The starting design is a nanobody modelled against a DUF1876 domain-containing protein. Both the structures and the changes in binding come from computer prediction, with nothing measured at the bench.

Target sequence: MQEKRWHVEVHIDEDDDGRTRATARLQTADDTRVSGTGVARLHPGDSDVPEIGDEIAASRALSDLAHNLLECAAGDIEALTRKPVRLDH

Starting nanobody: QVQLQESGGGLVQAGGSLRLSCAASGSTFNIIAMGWYRQAPGKEREFVAAISIFGITKYADSVKGRFTISRDNAKNTVYLQMNSLKPEDTAVYYCAVLRVGGGRRIYWGQGTQVTVSS

A model of the two together, with the target as the first chain:
């Protein structure tokens, strides 16, 4: 039987501006490190239900993680072989 | 953002070997590919080698069989083992990494000089 088991951790923070930020991180046993982020903003009427921001931010972080993981599977080594030479600061 | 620190360059006689290293720090999740370019005086920067997060490699024809690229995902570090060096390999070697998430972005190192004397 060939099973693999991955764990994703979702960290959820609120900042001083009432925004909820979530980071979803996948780290495999081979130290593959992929993450996604999501943000939700609480409106004044939502201040009594903080869990809505958590759910929205976490959902967005997990969606972003899935997209970034798909980018890894696309074999993006070719992007390095074709990129023009440019220095970022 | 991502900062790159290259090391391992220097002066070596033809036929010798060098090992380049490049460590990435900062926002190091989502580094899906790492690699090396080089630029000799008066020439355009050219691709040397790249390695994906899953270990798939590609080499320029001019270095196949002499250079070996590898990476350590735990340390976010890419290595270039350069054997059987020739004067034509003399160049500044630049580390490059591709990061995804919020868009695709390539980060470049400042370069390390490799000089191969005849």
């Amino acid at each position: 039987m060939q099973e693999k088991r991955w764990h994703v951790e979702v960290h959820i923070d609120e900042d001083d501006d009432g925004r909820t930020r979530a980071t979803a991180r996948l780290q495999t046993a081979d130290d593959t490190r992929v993450s996604g982020t999501g943000v939700a903003r609480l409106h004044p009427g939502d201040s009594d239900v903080p869990e809505i921001g958590d759910e929205i931010a976490a959902s967005r972080a997990l969606s972003d993680l899935a997209h970034n993981l798909l980018e890894c599977a696309a074999g993006d080594i070719e992007a390095l072989t074709r990129k023009p030479v440019r220095l970022d600061h | 953002q991502v900062q790159l620190q290259e090391s391992g360059g220097g002066l070596v006689q033809a036929g010798g070997s060098l090992r380049l290293s490049c460590a990435a720090s900062g926002s190091t999740f989502n580094i899906i590919a790492m690699g090396w370019y080089r630029q000799a005086p008066g020439k355009e920067r050219e691709f040397v080698a790249a390695i994906s997060i899953f270990g798939i490699t590609k080499y320029a024809d001019s270095v196949k069989g002499r250079f070996t690229i590898s990476r350590d995902n735990a340390k976010n570090t890419v290595y270039l083992q350069m054997n059987s060096l020739k004067p034509e390999d003399t160049a500044v070697y630049y580390c490059a990494v591709l990061r995804v998430g919020g868009g695709r972005r390539i980060y470049w190192g400042q370069g390390t000089q490799v000089t191969v004397s005849s």

Residues are numbered sequentially along each chain, not by an antibody scheme. The nanobody covers a strand region and a helical surface of the target. From CDR1, F29 lies across the target's strands, while N30 hydrogen bonds to target R33 and S35. All three CDRs, with framework residues Y37 and F47, meet a largely nonpolar patch formed by target C72, I77, L80 and T81. Nearby, R104 in CDR3 pairs with the acidic target residues E71 and D76.

Each candidate is made from, and compared with, the best design so far, called the incumbent. Mutations are always in the binder.

## Candidate 1: V100L

V100L, in CDR3, leaves predicted binding about the same. Valine rests against N68 and E71 on the target's helix, and leucine meets the same residues. The extra carbon finds no new partner, while binder N30 loses contact with target V34. The starting design remains the incumbent.

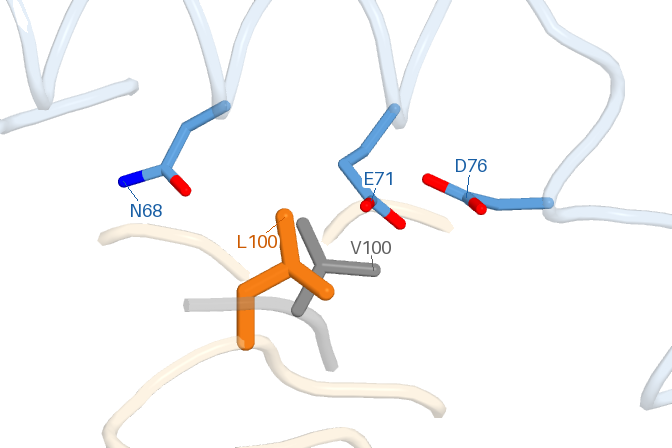
V100L beside target N68, E71 and D76, with the old side chain in gray, the new one in orange and target residues in blue. Throughout, dashed lines are the polar contacts of just the one model drawn; the text goes by what most predictions agree on, which may be fewer bonds.

## Candidate 2: S52V

With S52V in CDR2, the modelled interaction is essentially unchanged. Serine only grazes target I77, whereas valine settles against it, a reasonable pairing of nonpolar groups. Elsewhere, binder F54 gains target W6 and binder N73 loses target D31. These shifts bring no net advantage, and serine stays.

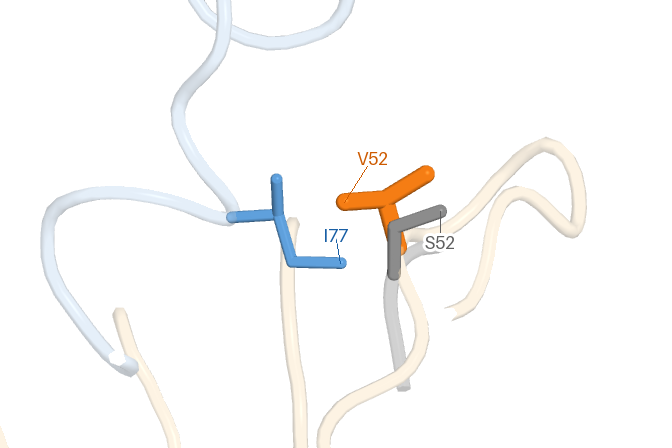
S52V next to target I77.

## Candidate 3: A96V

A96V, at the base of CDR3, scores level with the incumbent. Valine turns alanine's marginal contact with target L80 into a fuller one. Binder Y37, L98 and I106 already help cover that leucine, so perhaps little is left to gain. The mutation is not kept.

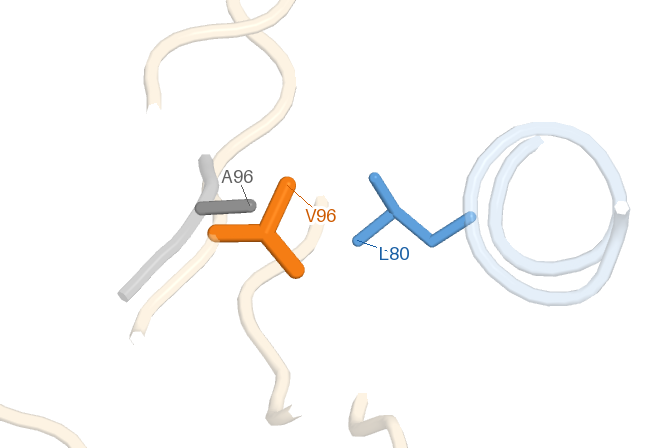
A96V next to target L80.

## Candidate 4: R104K

R104K, in CDR3, is predicted to stabilize the complex. Arginine forms salt bridges with target E71 and D76 and also leans against D76. Lysine keeps both bridges without that additional packing. A positive charge suits this acidic spot, and the smaller charged group may fit more easily, although the contacts do not establish why it does better. R104K is carried forward in the new incumbent.

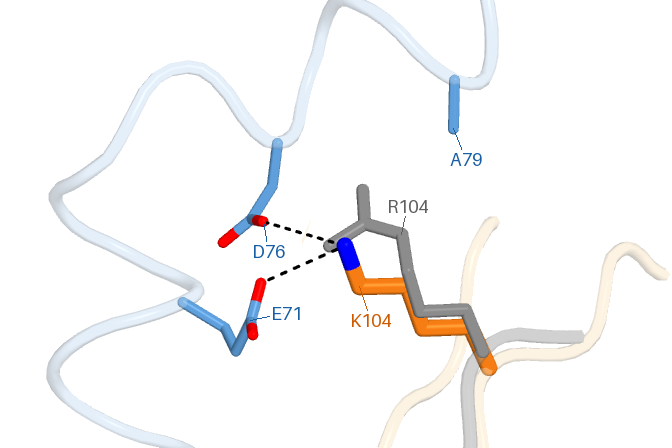
R104K with target E71, D76 and A79.

## Candidate 5: N30I

N30I, in CDR1, makes predicted binding far weaker. In the incumbent, asparagine hydrogen bonds to both the backbone and side chain of target S35, while its own backbone pairs with that of target R33. The mutant cannot be placed reliably on the target, so there are no new contacts to read. Isoleucine's side chain cannot hydrogen bond, which plausibly removes an anchor on the strand. Asparagine stays.

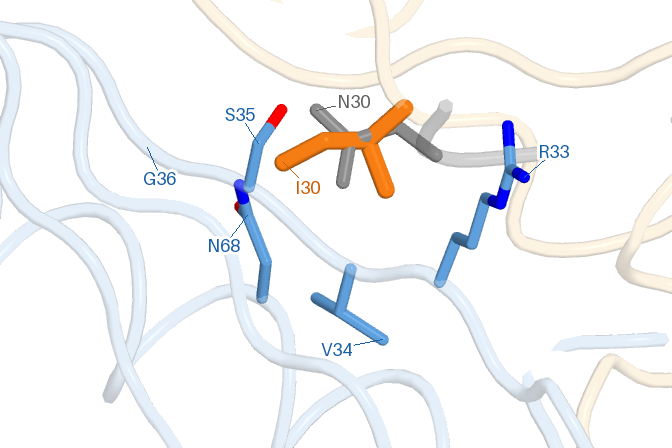
N30I with target R33, V34, S35, G36 and N68.

## Candidate 6: F29W

Predicted binding is effectively unchanged by F29W in CDR1. Tryptophan covers target R25, R33, V34 and S35, just as phenylalanine does, and a few contacts elsewhere come and go. This surface appears to accept a larger ring without rewarding it, so the incumbent stands.

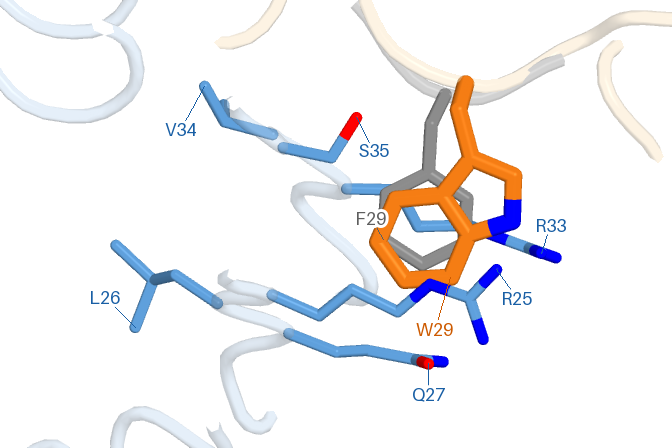
F29W with target strand residues including R25, R33, V34 and S35.

## Candidate 7: I51L

I51L, in CDR2, is predicted to destabilize the complex. Both side chains merely brush target I77, so direct contact does not explain the result. Binder K58 gains target I77, but packing is lost between binder N30 and target S35 and between binder A74 and target D31. Isoleucine may help position the neighbouring loops, and it is retained.

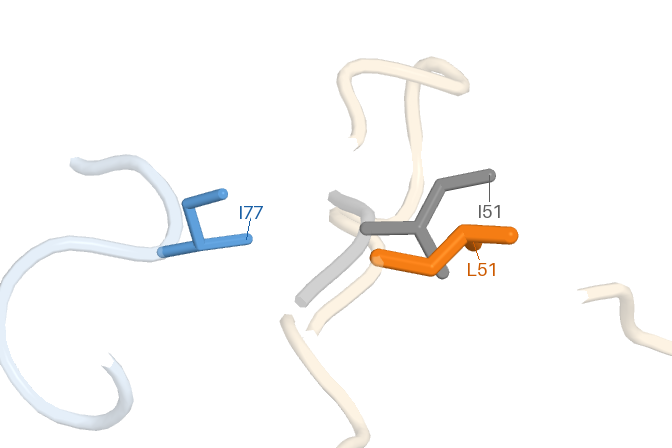
I51L near target I77.

## Candidate 8: F54H

With F54H in CDR2, the modelled interaction gets much stronger. Phenylalanine lies against target C72 and A73, whereas histidine makes a hydrogen bond to the backbone of C72. Its smaller ring carries nitrogens that can engage a polar backbone group, as phenylalanine cannot.

The change also spreads. Binder T28 gains a hydrogen bond to target R33, and binder N30 and V100 pick up target N68 and E71 respectively, while some packing against target D31, T32 and L80 disappears. The gain may therefore reflect both local chemistry and a broader reseating. F54H joins R104K in the incumbent.

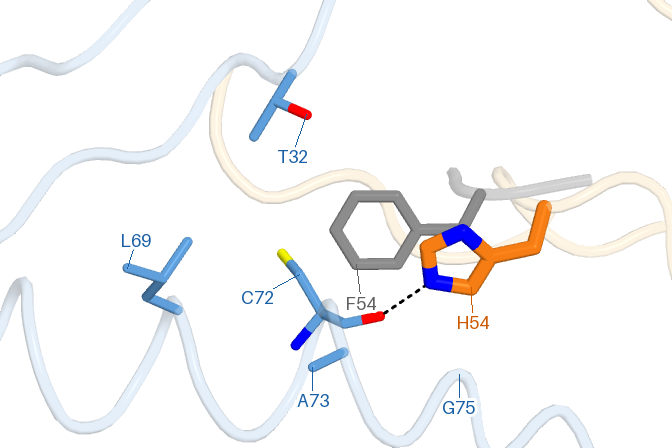
F54H among target T32, L69, C72, A73 and G75.

## Candidate 9: A33G

A33G, in CDR1, improves predicted binding. Alanine's methyl group sits against target I77, while glycine makes only glancing contact with target I77 and L80. Other binder residues close in, however: S52 and L98 now meet target I77, and K104 adds a hydrogen bond to the backbone of target D76. Removing the methyl probably lets the helix settle more snugly among the loops. The incumbent now carries R104K+F54H+A33G.

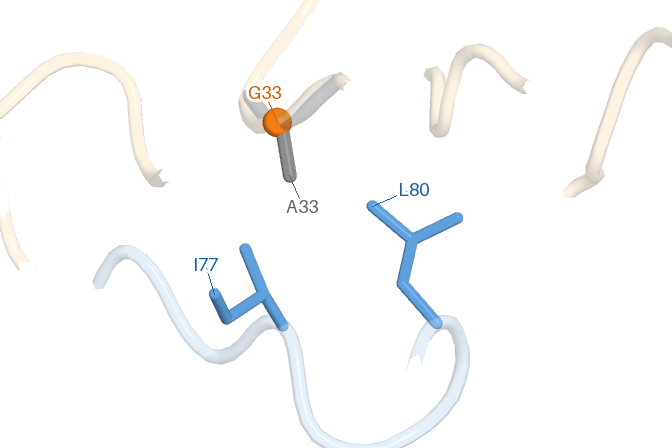
A33G beside target I77 and L80.

## Candidate 10: F29H

F29H, in CDR1, scores below the incumbent. Histidine keeps phenylalanine's contacts with target R33 and S35 but gives up target R25 and V34. Binder N30 picks up target V34, and binder N73 loses target D31. Since tryptophan is tolerated here, the likely requirement is a broad, mostly nonpolar ring, and histidine seems too small or too polar. Phenylalanine stays.

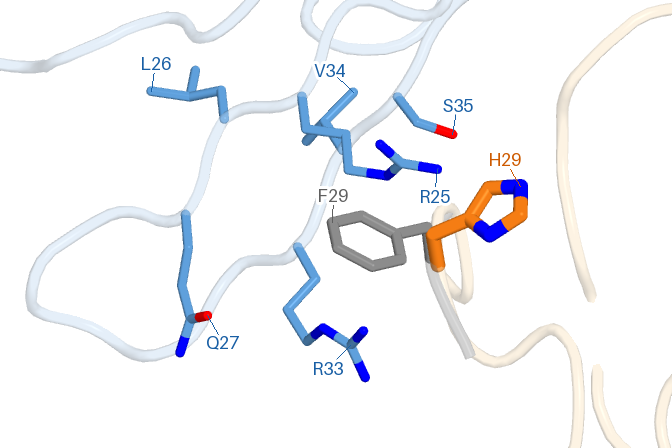
F29H with target strand residues including R25, R33, V34 and S35.

## Candidate 11: S52N

S52N, in CDR2, has no appreciable effect on predicted binding. Asparagine preserves serine's contact with target I77 and adds a hydrogen bond to the backbone of target G75. A polar group must shed water to form such a bond, which may cancel the benefit. As with valine at this position, the mutation is not adopted.

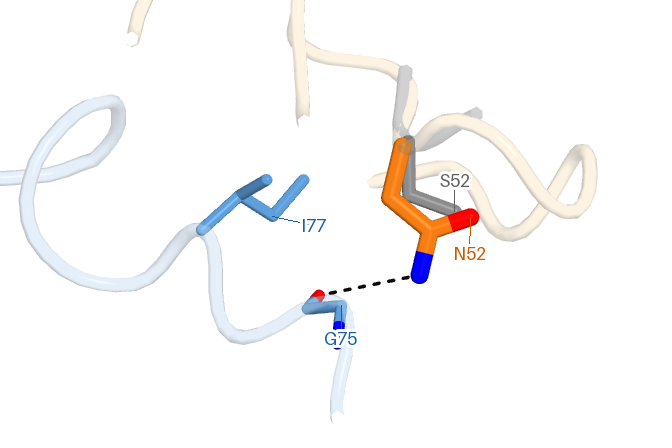
S52N beside target G75 and I77.

## Candidate 12: A96Q

The modelled interaction holds steady with A96Q in CDR3. Where alanine scarcely reaches target L80, glutamine lies against it and hydrogen bonds to its backbone. In exchange, binder L98 loses target I77, and binder K104 loses its bond to the backbone of target D76. Gains and losses may offset each other, and alanine remains.

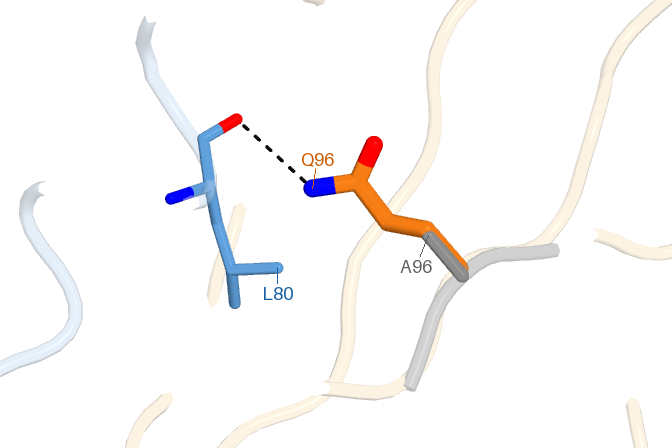
A96Q next to target L80.

## Candidate 13: I53V

I53V, in CDR2, scores about even with the incumbent. The shorter valine largely withdraws from target C72, which isoleucine contacts directly. That this costs so little suggests the contact is a minor one. The incumbent keeps isoleucine.

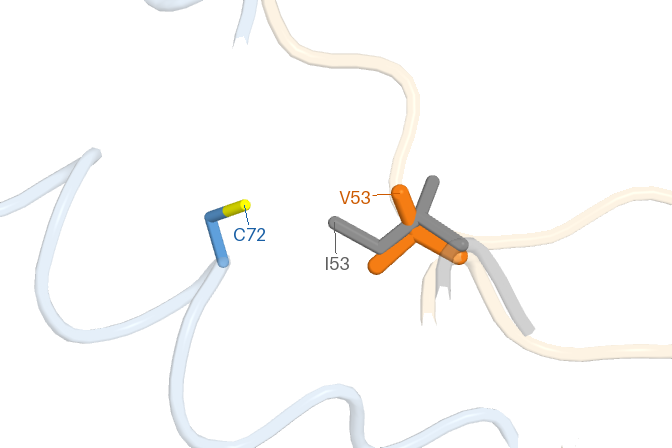
I53V near target C72.

## Candidate 14: A50I

Predicted binding is reduced by A50I in CDR2. Alanine contacts target L80, and isoleucine extends this to target I77 and T81. Binder I32 also gains target I77, but binder F47 loses L80. The added bulk may crowd the helix and disturb its fit against the framework, so touching more of the target need not help. Alanine is retained.

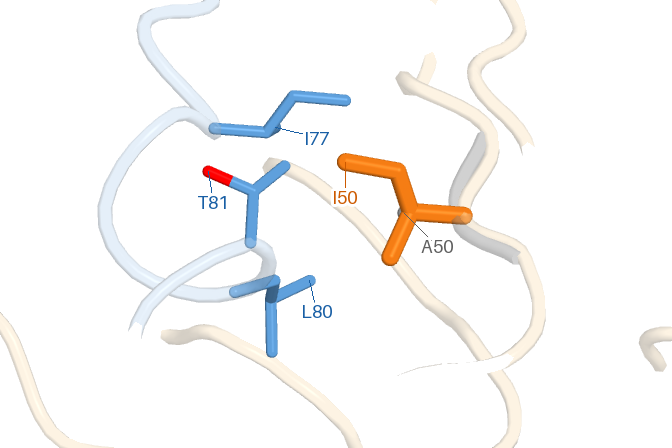
A50I with target I77, L80 and T81.

## Candidate 15: N30E

N30E, in CDR1, is predicted to destabilize the complex severely. Glutamate still hydrogen bonds to target S35 and lies against V34 and S35, but the backbone pairing with target R33 and the contact with target N68 are gone. Binder T28 also loses its bond to target R33, and binder N73 loses target D31. A regained salt bridge between binder K104 and target E71 does not compensate. The longer, charged side chain probably shifts CDR1 out of alignment with the strand, and asparagine again stays.

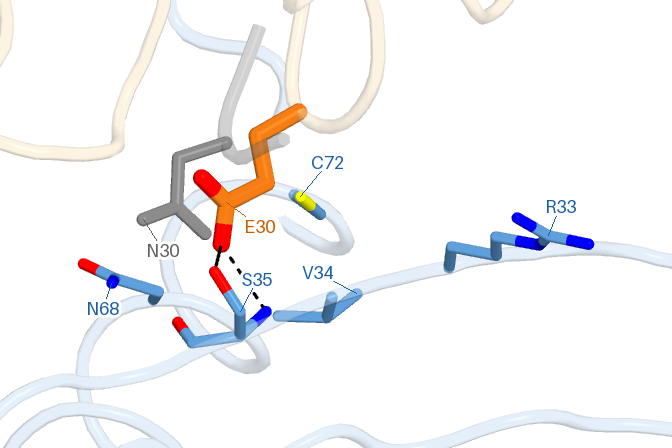
N30E with target R33, V34, S35, N68 and C72.

## Candidate 16: F29Y

F29Y, in CDR1, leaves predicted binding much as it is. Tyrosine spans target R25, R33, V34 and S35 like phenylalanine, and its hydroxyl adds no new interaction with the target. This fits the idea that a broad ring is what matters here. The incumbent is kept.

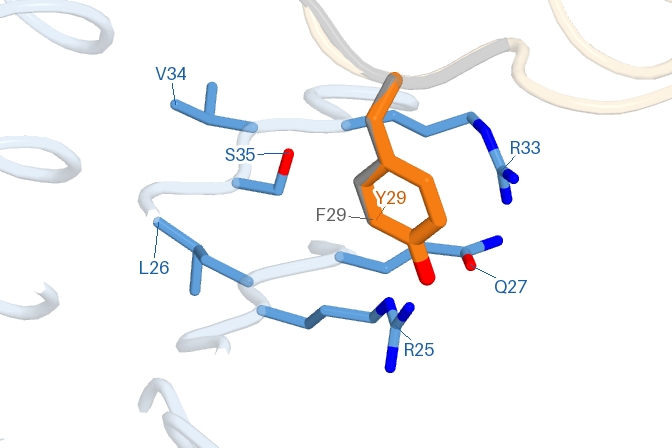
F29Y with target strand residues including R25, R33, V34 and S35.

## The best design and its lessons

The best design overall is A33G+F54H+R104K. Its predicted binding is far stronger than that of the starting nanobody, and its interface is modelled with confidence.

Final nanobody: QVQLQESGGGLVQAGGSLRLSCAASGSTFNIIGMGWYRQAPGKEREFVAAISIHGITKYADSVKGRFTISRDNAKNTVYLQMNSLKPEDTAVYYCAVLRVGGGKRIYWGQGTQVTVSS

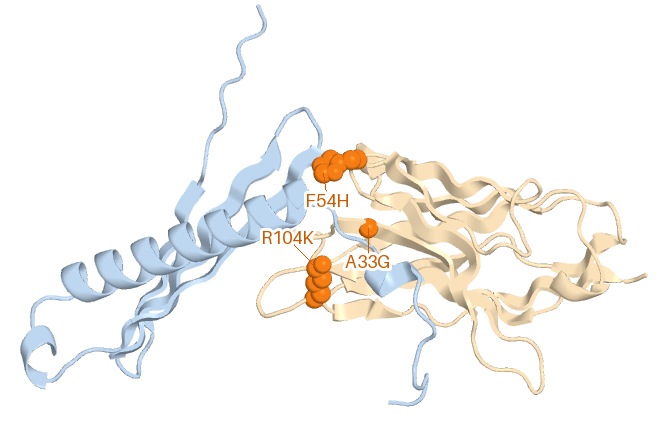
The whole final complex, with the target in pale blue, the binder in pale orange and the side chains that differ from the start as orange spheres.

At the target's strands, the predictions favor a broad aromatic ring at binder position 29, where phenylalanine, tyrosine and tryptophan all serve and histidine falls short. They strongly favor asparagine at binder position 30, hydrogen bonded to target R33 and S35, over either isoleucine or glutamate.

Around target I77 and L80, they favor a nonpolar lining with room inside it. Binder Y37, F47, L98 and I106 supply the lining, though none is varied here, while G33 and A50 appear to supply the room. Extra contact from binder positions 52 and 96 brings no predicted gain, nor does lengthening V100 or trimming I53.

At binder position 54, histidine is preferred to phenylalanine. In the final model it rests against target A73 without the hydrogen bond to C72, so that bond may not be the whole explanation. At binder position 104, lysine is preferred to arginine and ends up paired with target D76.

The changes to avoid, on these predictions, are those that disturb the binder's N30, shrink the ring at 29, add bulk at 50 or exchange I51 for leucine.